# Minibinder variants against horse seminal plasma protein HSP-1

The target was seminal plasma protein HSP-1 from Equus caballus.

Target sequence: DLQTTGADHSATVNPDQQLIMTKHSATVTPENKCVFPFNYRGYRYYDCTRTDSFYRWCSLTGTYSGSWKYCAATDYAKCAFPFVYRGQTYDRCTTDGSLFRISWCSVTPNYDHHGAWKYC

Starting binder sequence: NRYLDYLEKFAELLETATEEQKESLMEAFIENLEAAIKAYEKGELSEEEMEELSKKAKKVAKKSSFLKIYVKLFEEAWEEVKRQ

In silico complex, binder last:
């Protein structure tokens, strides 16, 4: 599953990661930054992803074309406050909807539309 | 069973992971277990598949008190779903 739907669902790691992740990073240093959102294999990503990889990565272009990098701590999307989840507005991280009661936030203003989130 | 497949790869990757990579792997471990519970709740995993997954998760978490917490939470959630 390449699409996230909030606390109910996480992207699963695909065992074919080796074939997809053989491309080295782009060499442009000042502009060697994650582009969010990016499109990859028919899905749109608003943060670093483990899709087809065991480690989080991002595209360096808006539509993936082979340029990517593994994410460092500063590359991850930040919480977007306020955000909407199940029609309710949140000004901070929440455990609502989390099976293991782990605090999370949306990385877009509308979780219900984009399903992009992260642990806090 | 893709959740079990993930745990097998997790154990392999953990052996050579840097500290930064270990943090990512541990987050993925937790996410995998949560996803498995949701799949079981939807009827997408059998009892036998959940038993195999639980056994593997315990083995993988054997030397990590952090991961053991989440294996326990996984087992508790699984039991709760069974009661429903």
């Amino acid at each position: 599953d390449l699409q996230t739907t909030g606390a109910d669902h996480s992207a699963t790691v695909n065992p074919d990661q080796q074939l997809i992740m053989t491309k080295h990073s782009a060499t442009v240093t000042p502009e060697n930054k994650c582009v969010f959102p990016f499109n990859y294999r028919g899905y749109r990503y608003y943060d670093c992803t483990r899709t087809d990889s065991f480690y989080r990565w991002c595209s360096l272009t808006g539509t993936y074309s082979g340029s990517w990098k593994y994410c460092a701590a500063t590359d991850y999307a930040k919480c977007a406050f306020p955000f909407v989840y199940r029609g309710q507005t949140y000004d901070r991280c929440t455990t609502d909807g989390s099976l293991f009661r782990i605090s999370w936030c949306s990385v877009t203003p509308n979780y219900d539309h984009h399903g992009a989130w992260k642990y806090c | 069973n893709r959740y079990l497949d993930y745990l097998e790869k997790f154990a392999e990757l953990l052996e050579t992971a840097t500290e930064e990579q270990k943090e990512s792997l541990m987050e993925a471990f937790i996410e995998n277990l949560e996803a498995a519970i949701k799949a079981y709740e939807k009827g997408e995993l059998s009892e036998e598949e959940m038993e195999e997954l639980s056994k593997k998760a315990k083995k993988v978490a054997k030397k990590s008190s952090f991961l053991k917490i989440y294996v326990k939470l996984f087992e508790e959630a699984w039991e709760e779903v069974k009661r429903q």

All structures and outcomes here were computed predictions, and nothing was measured in a lab.

## 1. Q21W and A28D

Predicted binding by the Q21W/A28D variant resembled that of the starting design, which remained the template. On binder helix 2, Trp21 lay against target Tyr55 as Gln21 had. Ala28 had touched target Arg50, whereas Asp28 formed salt bridges with Arg50 and Arg56. The pose shifted and binder Glu27 lost its bridge to Arg56, so gains and losses may have cancelled.

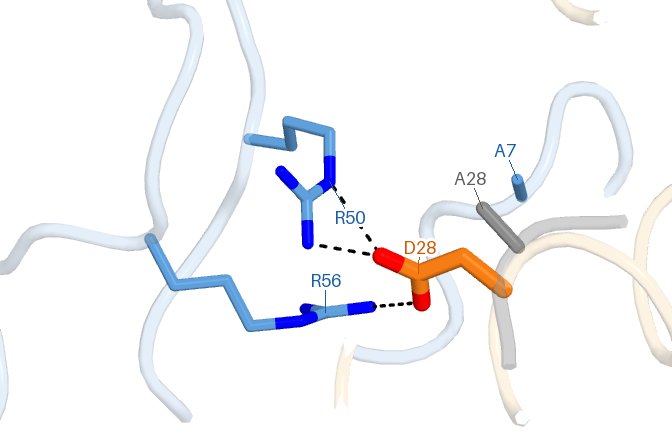
A28D is shown near target Ala7, Arg50 and Arg56, with the old side chain gray, the new one orange and target residues blue. These views use one predicted model apiece and draw its polar contacts as dashes; only those that persist from model to model count as bonds in the text.

## 2. R2P, E31D and K38Q

The R2P/E31D/K38Q change seemed to do little to predicted binding and was not kept. Binder Asp31, though shorter than glutamate, retained the salt bridges to target Arg50 and Arg56 and hydrogen-bonded to Tyr119. Binder Pro2 met target Pro15, while position 38 traded hydrogen bonds to the target backbone at Ala7 and Asp8 for bonding at Gln3.

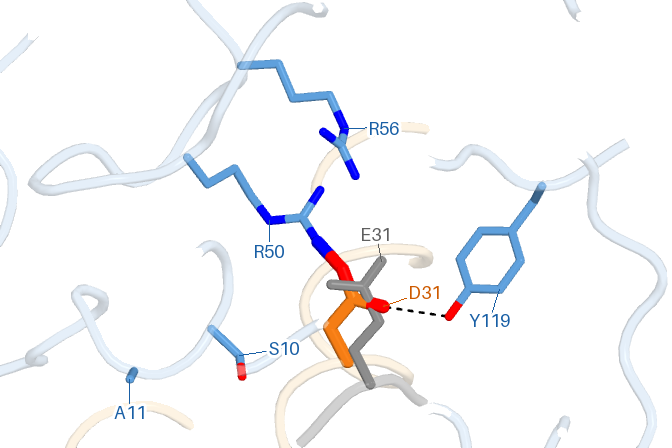
E31D is shown with target Arg50, Arg56 and Tyr119.

## 3. R2P, E31D and L73K

R2P, E31D and L73K together had a neutral influence on predicted binding, and the template stood. On binder helix 4, Lys73 preserved leucine's contact with target Phe100 and added a hydrogen bond to its backbone, but sat near the positive Arg101. In the shifted pose, binder Asp31 bridged to target Arg50 but not Arg56. Repulsion and the lost bridge may have offset the new bond.

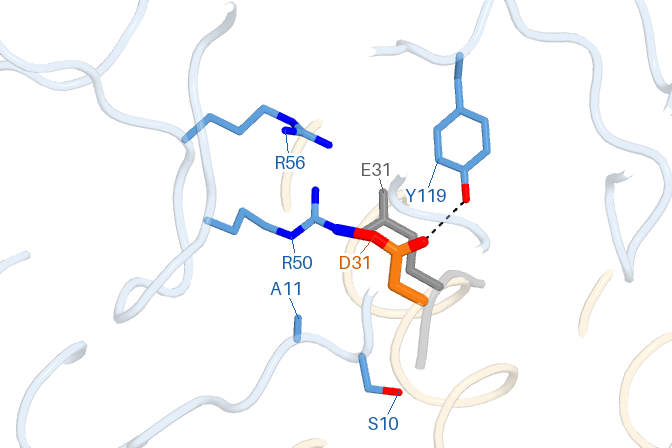
E31D is shown beside target Ser10, Ala11, Arg50, Arg56 and Tyr119.

## 4. F10L, K38Q and L73K

The outcome of F10L, K38Q and L73K was a slight gain in predicted binding, and this variant became the template. On binder helix 1, Leu10 reached target Phe54, whereas Phe10 had made no consistent contact. Binder Lys73 again bonded to the backbone of target Phe100, while Gln38 gave up lysine's hydrogen bonds and only grazed target Asp8. Better nonpolar cover of Phe54 may have helped, but no mutation was isolated.

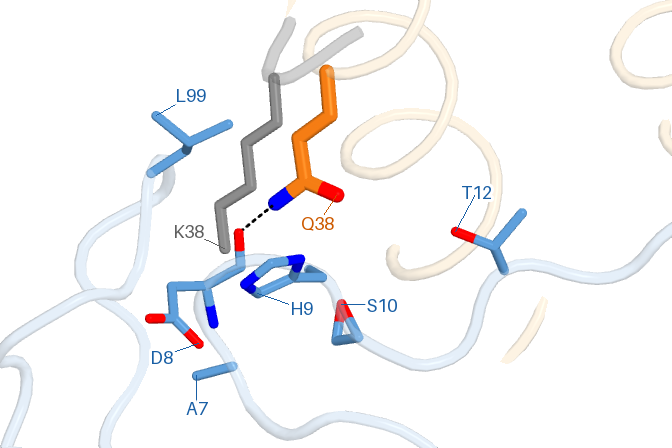
K38Q is shown with target Ala7, Asp8 and Leu99.

## 5. E31Q

E31Q gave a binder predicted to bind about as strongly as the template, so it was not kept. Binder Gln31 replaced the salt bridges to target Arg50 and Arg56 with a hydrogen bond to Arg50 and stayed against Tyr119. A neutral polar side chain was apparently enough here.

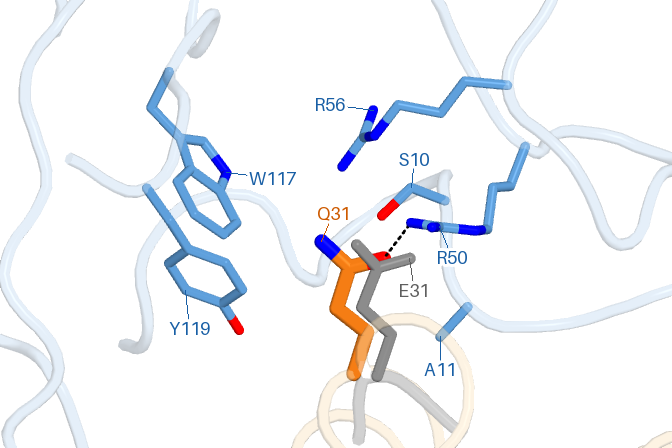
E31Q is shown with target Arg50, Arg56, Trp117 and Tyr119.

## 6. K42N

K42N likely made the modelled binder neither tighter nor looser, and the template was unchanged. Neither lysine nor asparagine at this helix 2 position held a lasting contact with the target, which fits the result, although the pose moved.

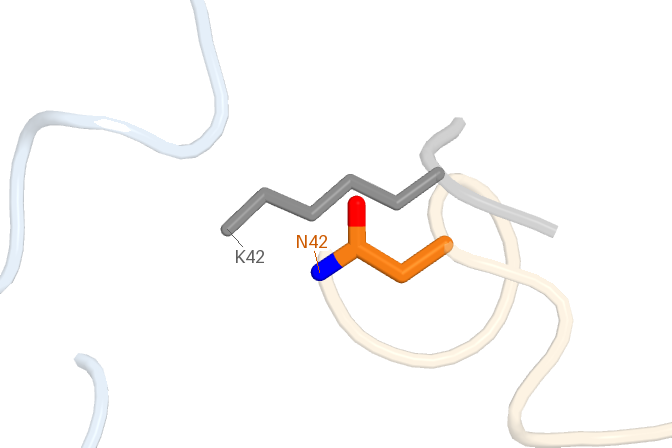
K42N is shown with no target residue close enough to draw.

## 7. R2P and I37V

Predicted binding by the R2P/I37V variant surpassed that of the template, and both mutations were carried forward. Binder Ile37 had touched target Leu99, and the smaller Val37 touched Phe100 as well. The pose shifted, bringing binder Ala77 against Phe100, and position 2 moved from target Pro15 to Val13. Valine may have let this hydrophobic loop settle closer, though its effect was not separated from that of proline.

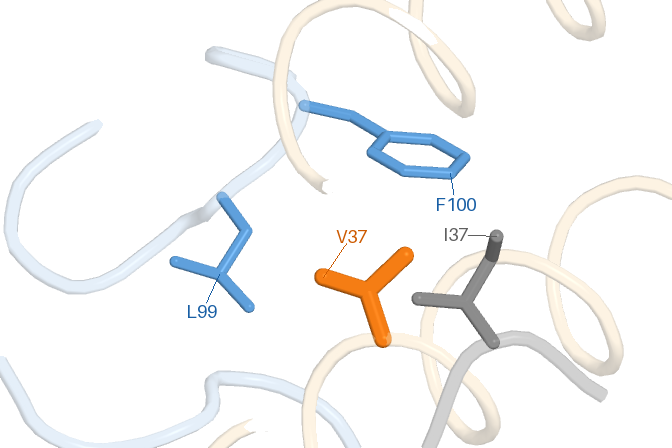
I37V is shown with target Leu99 and Phe100.

## 8. S64H

The S64H change seemed to help predicted binding and joined the template. This binder loop position made no stable target contact before or after. Elsewhere, binder Ser24 switched its hydrogen bonding from target Arg50 to the Phe54 backbone, and binder Ile30 reached target Ile102. The contacts did not explain how histidine produced the gain.

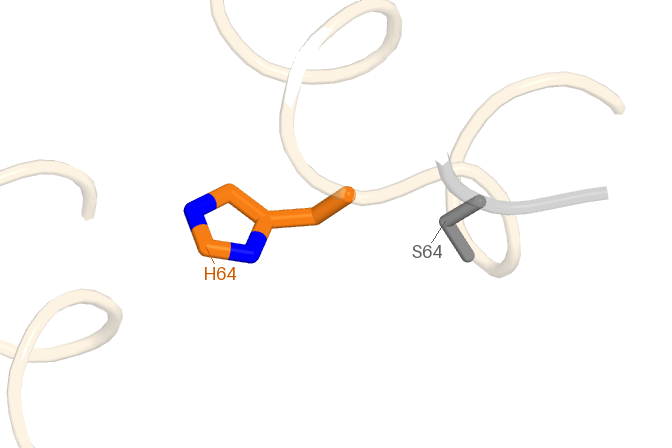
S64H is shown without target residues, as none lay near enough.

## 9. L25M and N32L

L25M and N32L within binder helix 2 disfavored predicted binding and were dropped. Met25 still lay against target Tyr55, and Leu32 brushed target Val13 and Pro15, where Asn32 had lacked a regular partner. The pose changed, and binder Leu10 and Ser24 lost hold of target Phe54. Poorer seating on this aromatic patch may explain the loss, but either mutation could have caused it.

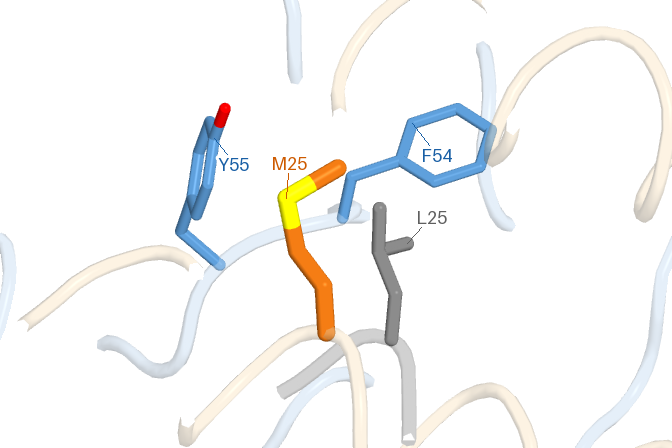
L25M is shown with target Phe54 and Tyr55.

## 10. L25V

The outcome of L25V was a loss of predicted binding, so the template kept Leu25. Valine maintained contact with target Tyr55, yet binder Tyr6 and Leu10 came away from target Phe54, and binder Ser24 lost its hydrogen bond there. Leucine's length and branching may hold the spacing that these neighboring contacts need.

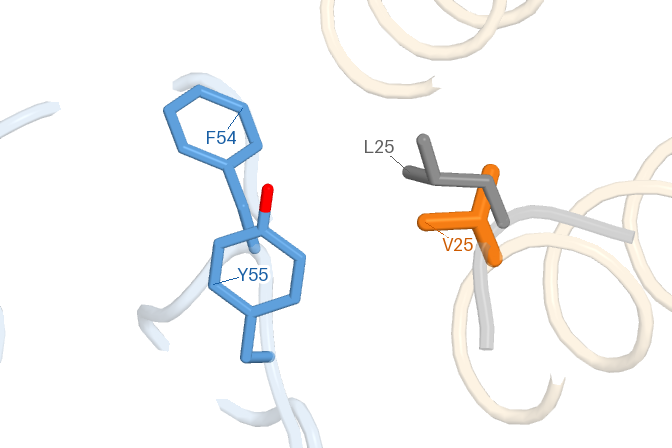
L25V is shown beside target Phe54 and Tyr55.

## 11. E31K and Q38H

E31K with Q38H gave a binder predicted to bind far more weakly than the template, and neither was kept. Binder Lys31 placed a positive charge beside target Arg50 and Arg56, where glutamate had formed salt bridges. Binder His38 added hydrogen bonds to the target backbone at His9 and Ser10, but the pose shifted and contacts with target Phe54 were lost. Since neutral Gln31 had been tolerated, repulsion seemed a likelier cause than missing bridges, though His38 may have contributed.

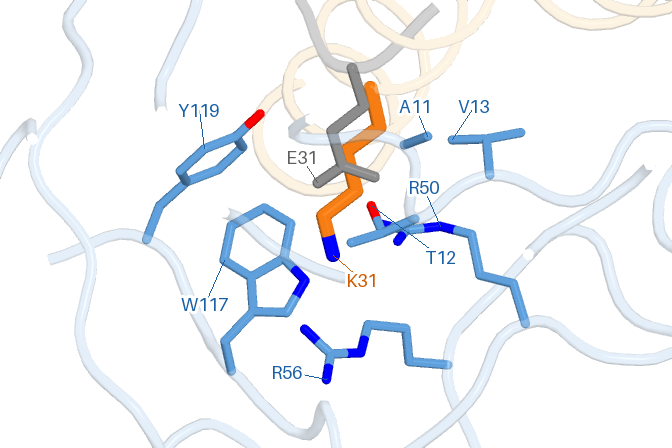
E31K is shown with target Arg50, Arg56, Trp117 and Tyr119.

## 12. S24D, E51K and K73L

S24D, E51K and K73L likely left the modelled binder neither tighter nor looser, and the template stayed. Binder Asp24 gained salt bridges to target Arg50 and Arg56 in place of serine's bond to Phe54. Binder Leu73 lost the hydrogen bond to target Phe100 but added contact with Ile102, and position 51 on helix 3 remained outside the interface. These exchanges may have balanced out.

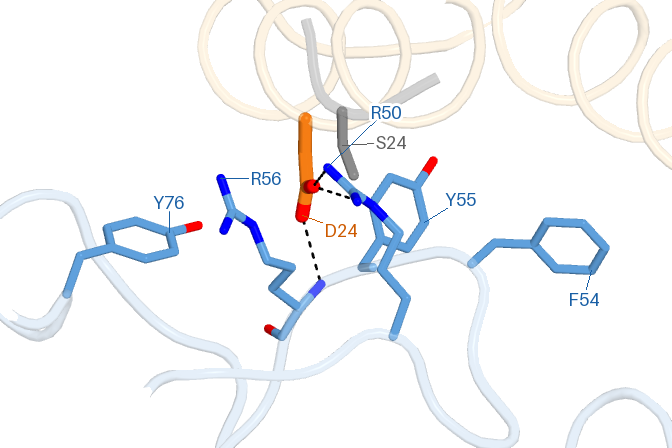
S24D is shown with target Arg50, Phe54, Tyr55 and Arg56.

## 13. A35L

Predicted binding by the A35L variant slightly trailed that of the template, which was retained. Binder Ala35 had no persistent target contact, whereas Leu35 pressed against the target from Ser10 to Val13. The extra bulk may have pushed the binder into a less favorable pose, but the added contacts did not themselves explain the decline.

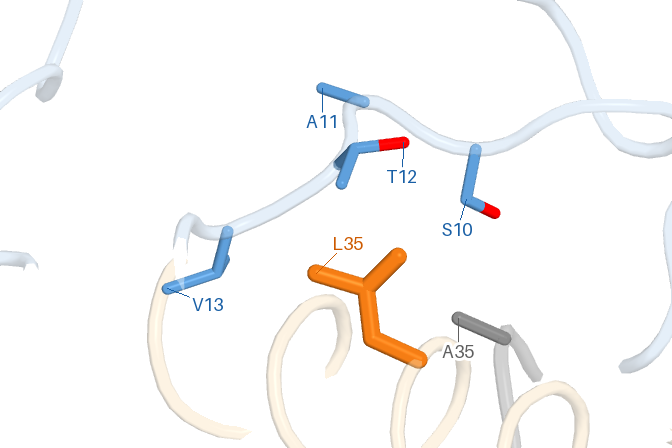
A35L is shown with target Ser10, Ala11, Thr12 and Val13.

## 14. V37L, Q38K and K42N

The V37L/Q38K/K42N change seemed to hurt predicted binding and was discarded. Binder Leu37 touched target Leu99 as valine had, Lys38 added hydrogen bonds to the target backbone at Gln3 and Ala7, and Asn42 stayed out of contact. Farther along helix 2, Ser24 lost its contacts with target Phe54 and Tyr55. K42N alone had been neutral on an earlier template, so suspicion fell on positions 37 and 38.

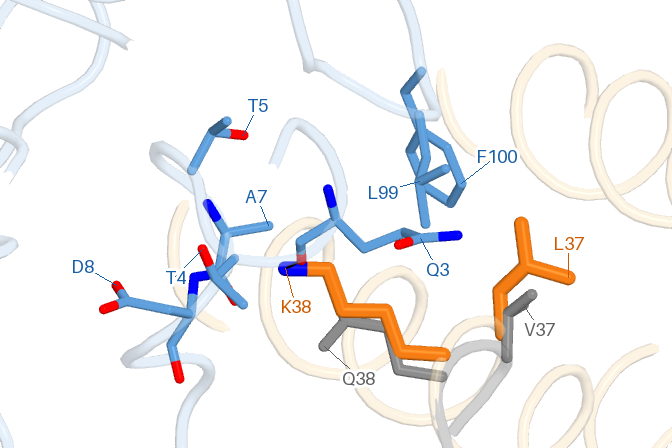
Q38K and V37L are shown with target Gln3, Ala7, Leu99 and Phe100.

## 15. Y70I

Y70I within the binding region had a neutral influence on predicted binding and was not adopted. Binder Tyr70 had rested on target Ile102, while Ile70 met Phe100, which lost contact with binder Ile30. Either side chain apparently offered this loop enough nonpolar surface.

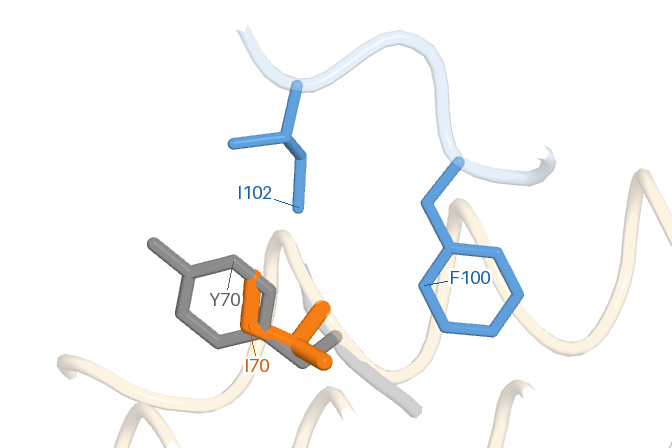
Y70I is shown with target Phe100 and Ile102.

## Final design

The best design was variant 8, carrying R2P, F10L, I37V, K38Q, S64H and L73K. It ranked far above the start in predicted binding, and its interface was modelled with moderate confidence.

Final binder sequence: NPYLDYLEKLAELLETATEEQKESLMEAFIENLEAAVQAYEKGELSEEEMEELSKKAKKVAKKHSFLKIYVKKFEEAWEEVKRQ

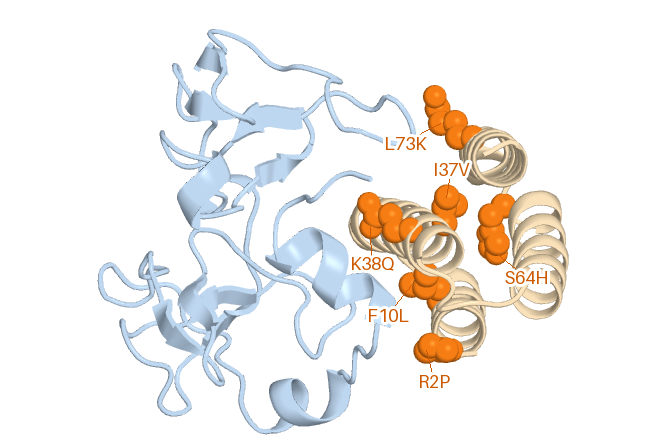
The final complex is shown with the target pale blue, the binder pale orange and side chains that differ from the start as orange spheres.

## What the target wants from a binder

The predictions favored nonpolar cover for target Phe54 and Tyr55, supplied by binder Tyr6, Leu10, Leu13 and Leu25. Leucine fared best at position 25, and the plainly worse variants all lost contacts with this patch.

Opposite target Arg50 and Arg56, the predictions favored acidic or neutral polar side chains. Binder Glu27 and Glu31 supplied the salt bridges, and position 31 tolerated glutamine or, alongside other mutations, aspartate. Variants with an extra acid at 24 or 28 brought no net gain.

At target Leu99, Phe100 and Ile102, the favored surface was mostly hydrophobic, formed by binder Ile30, Leu33, Val37, Phe74 and Ala77, with tyrosine or isoleucine at 70. Binder Lys73 added a hydrogen bond to the target backbone that was not shown to be essential.

The predictions argued against valine at binder position 25 and mildly against leucine at 35. Evidence from combined mutations also cautioned against leucine at 37 and, above all, a positive charge at 31.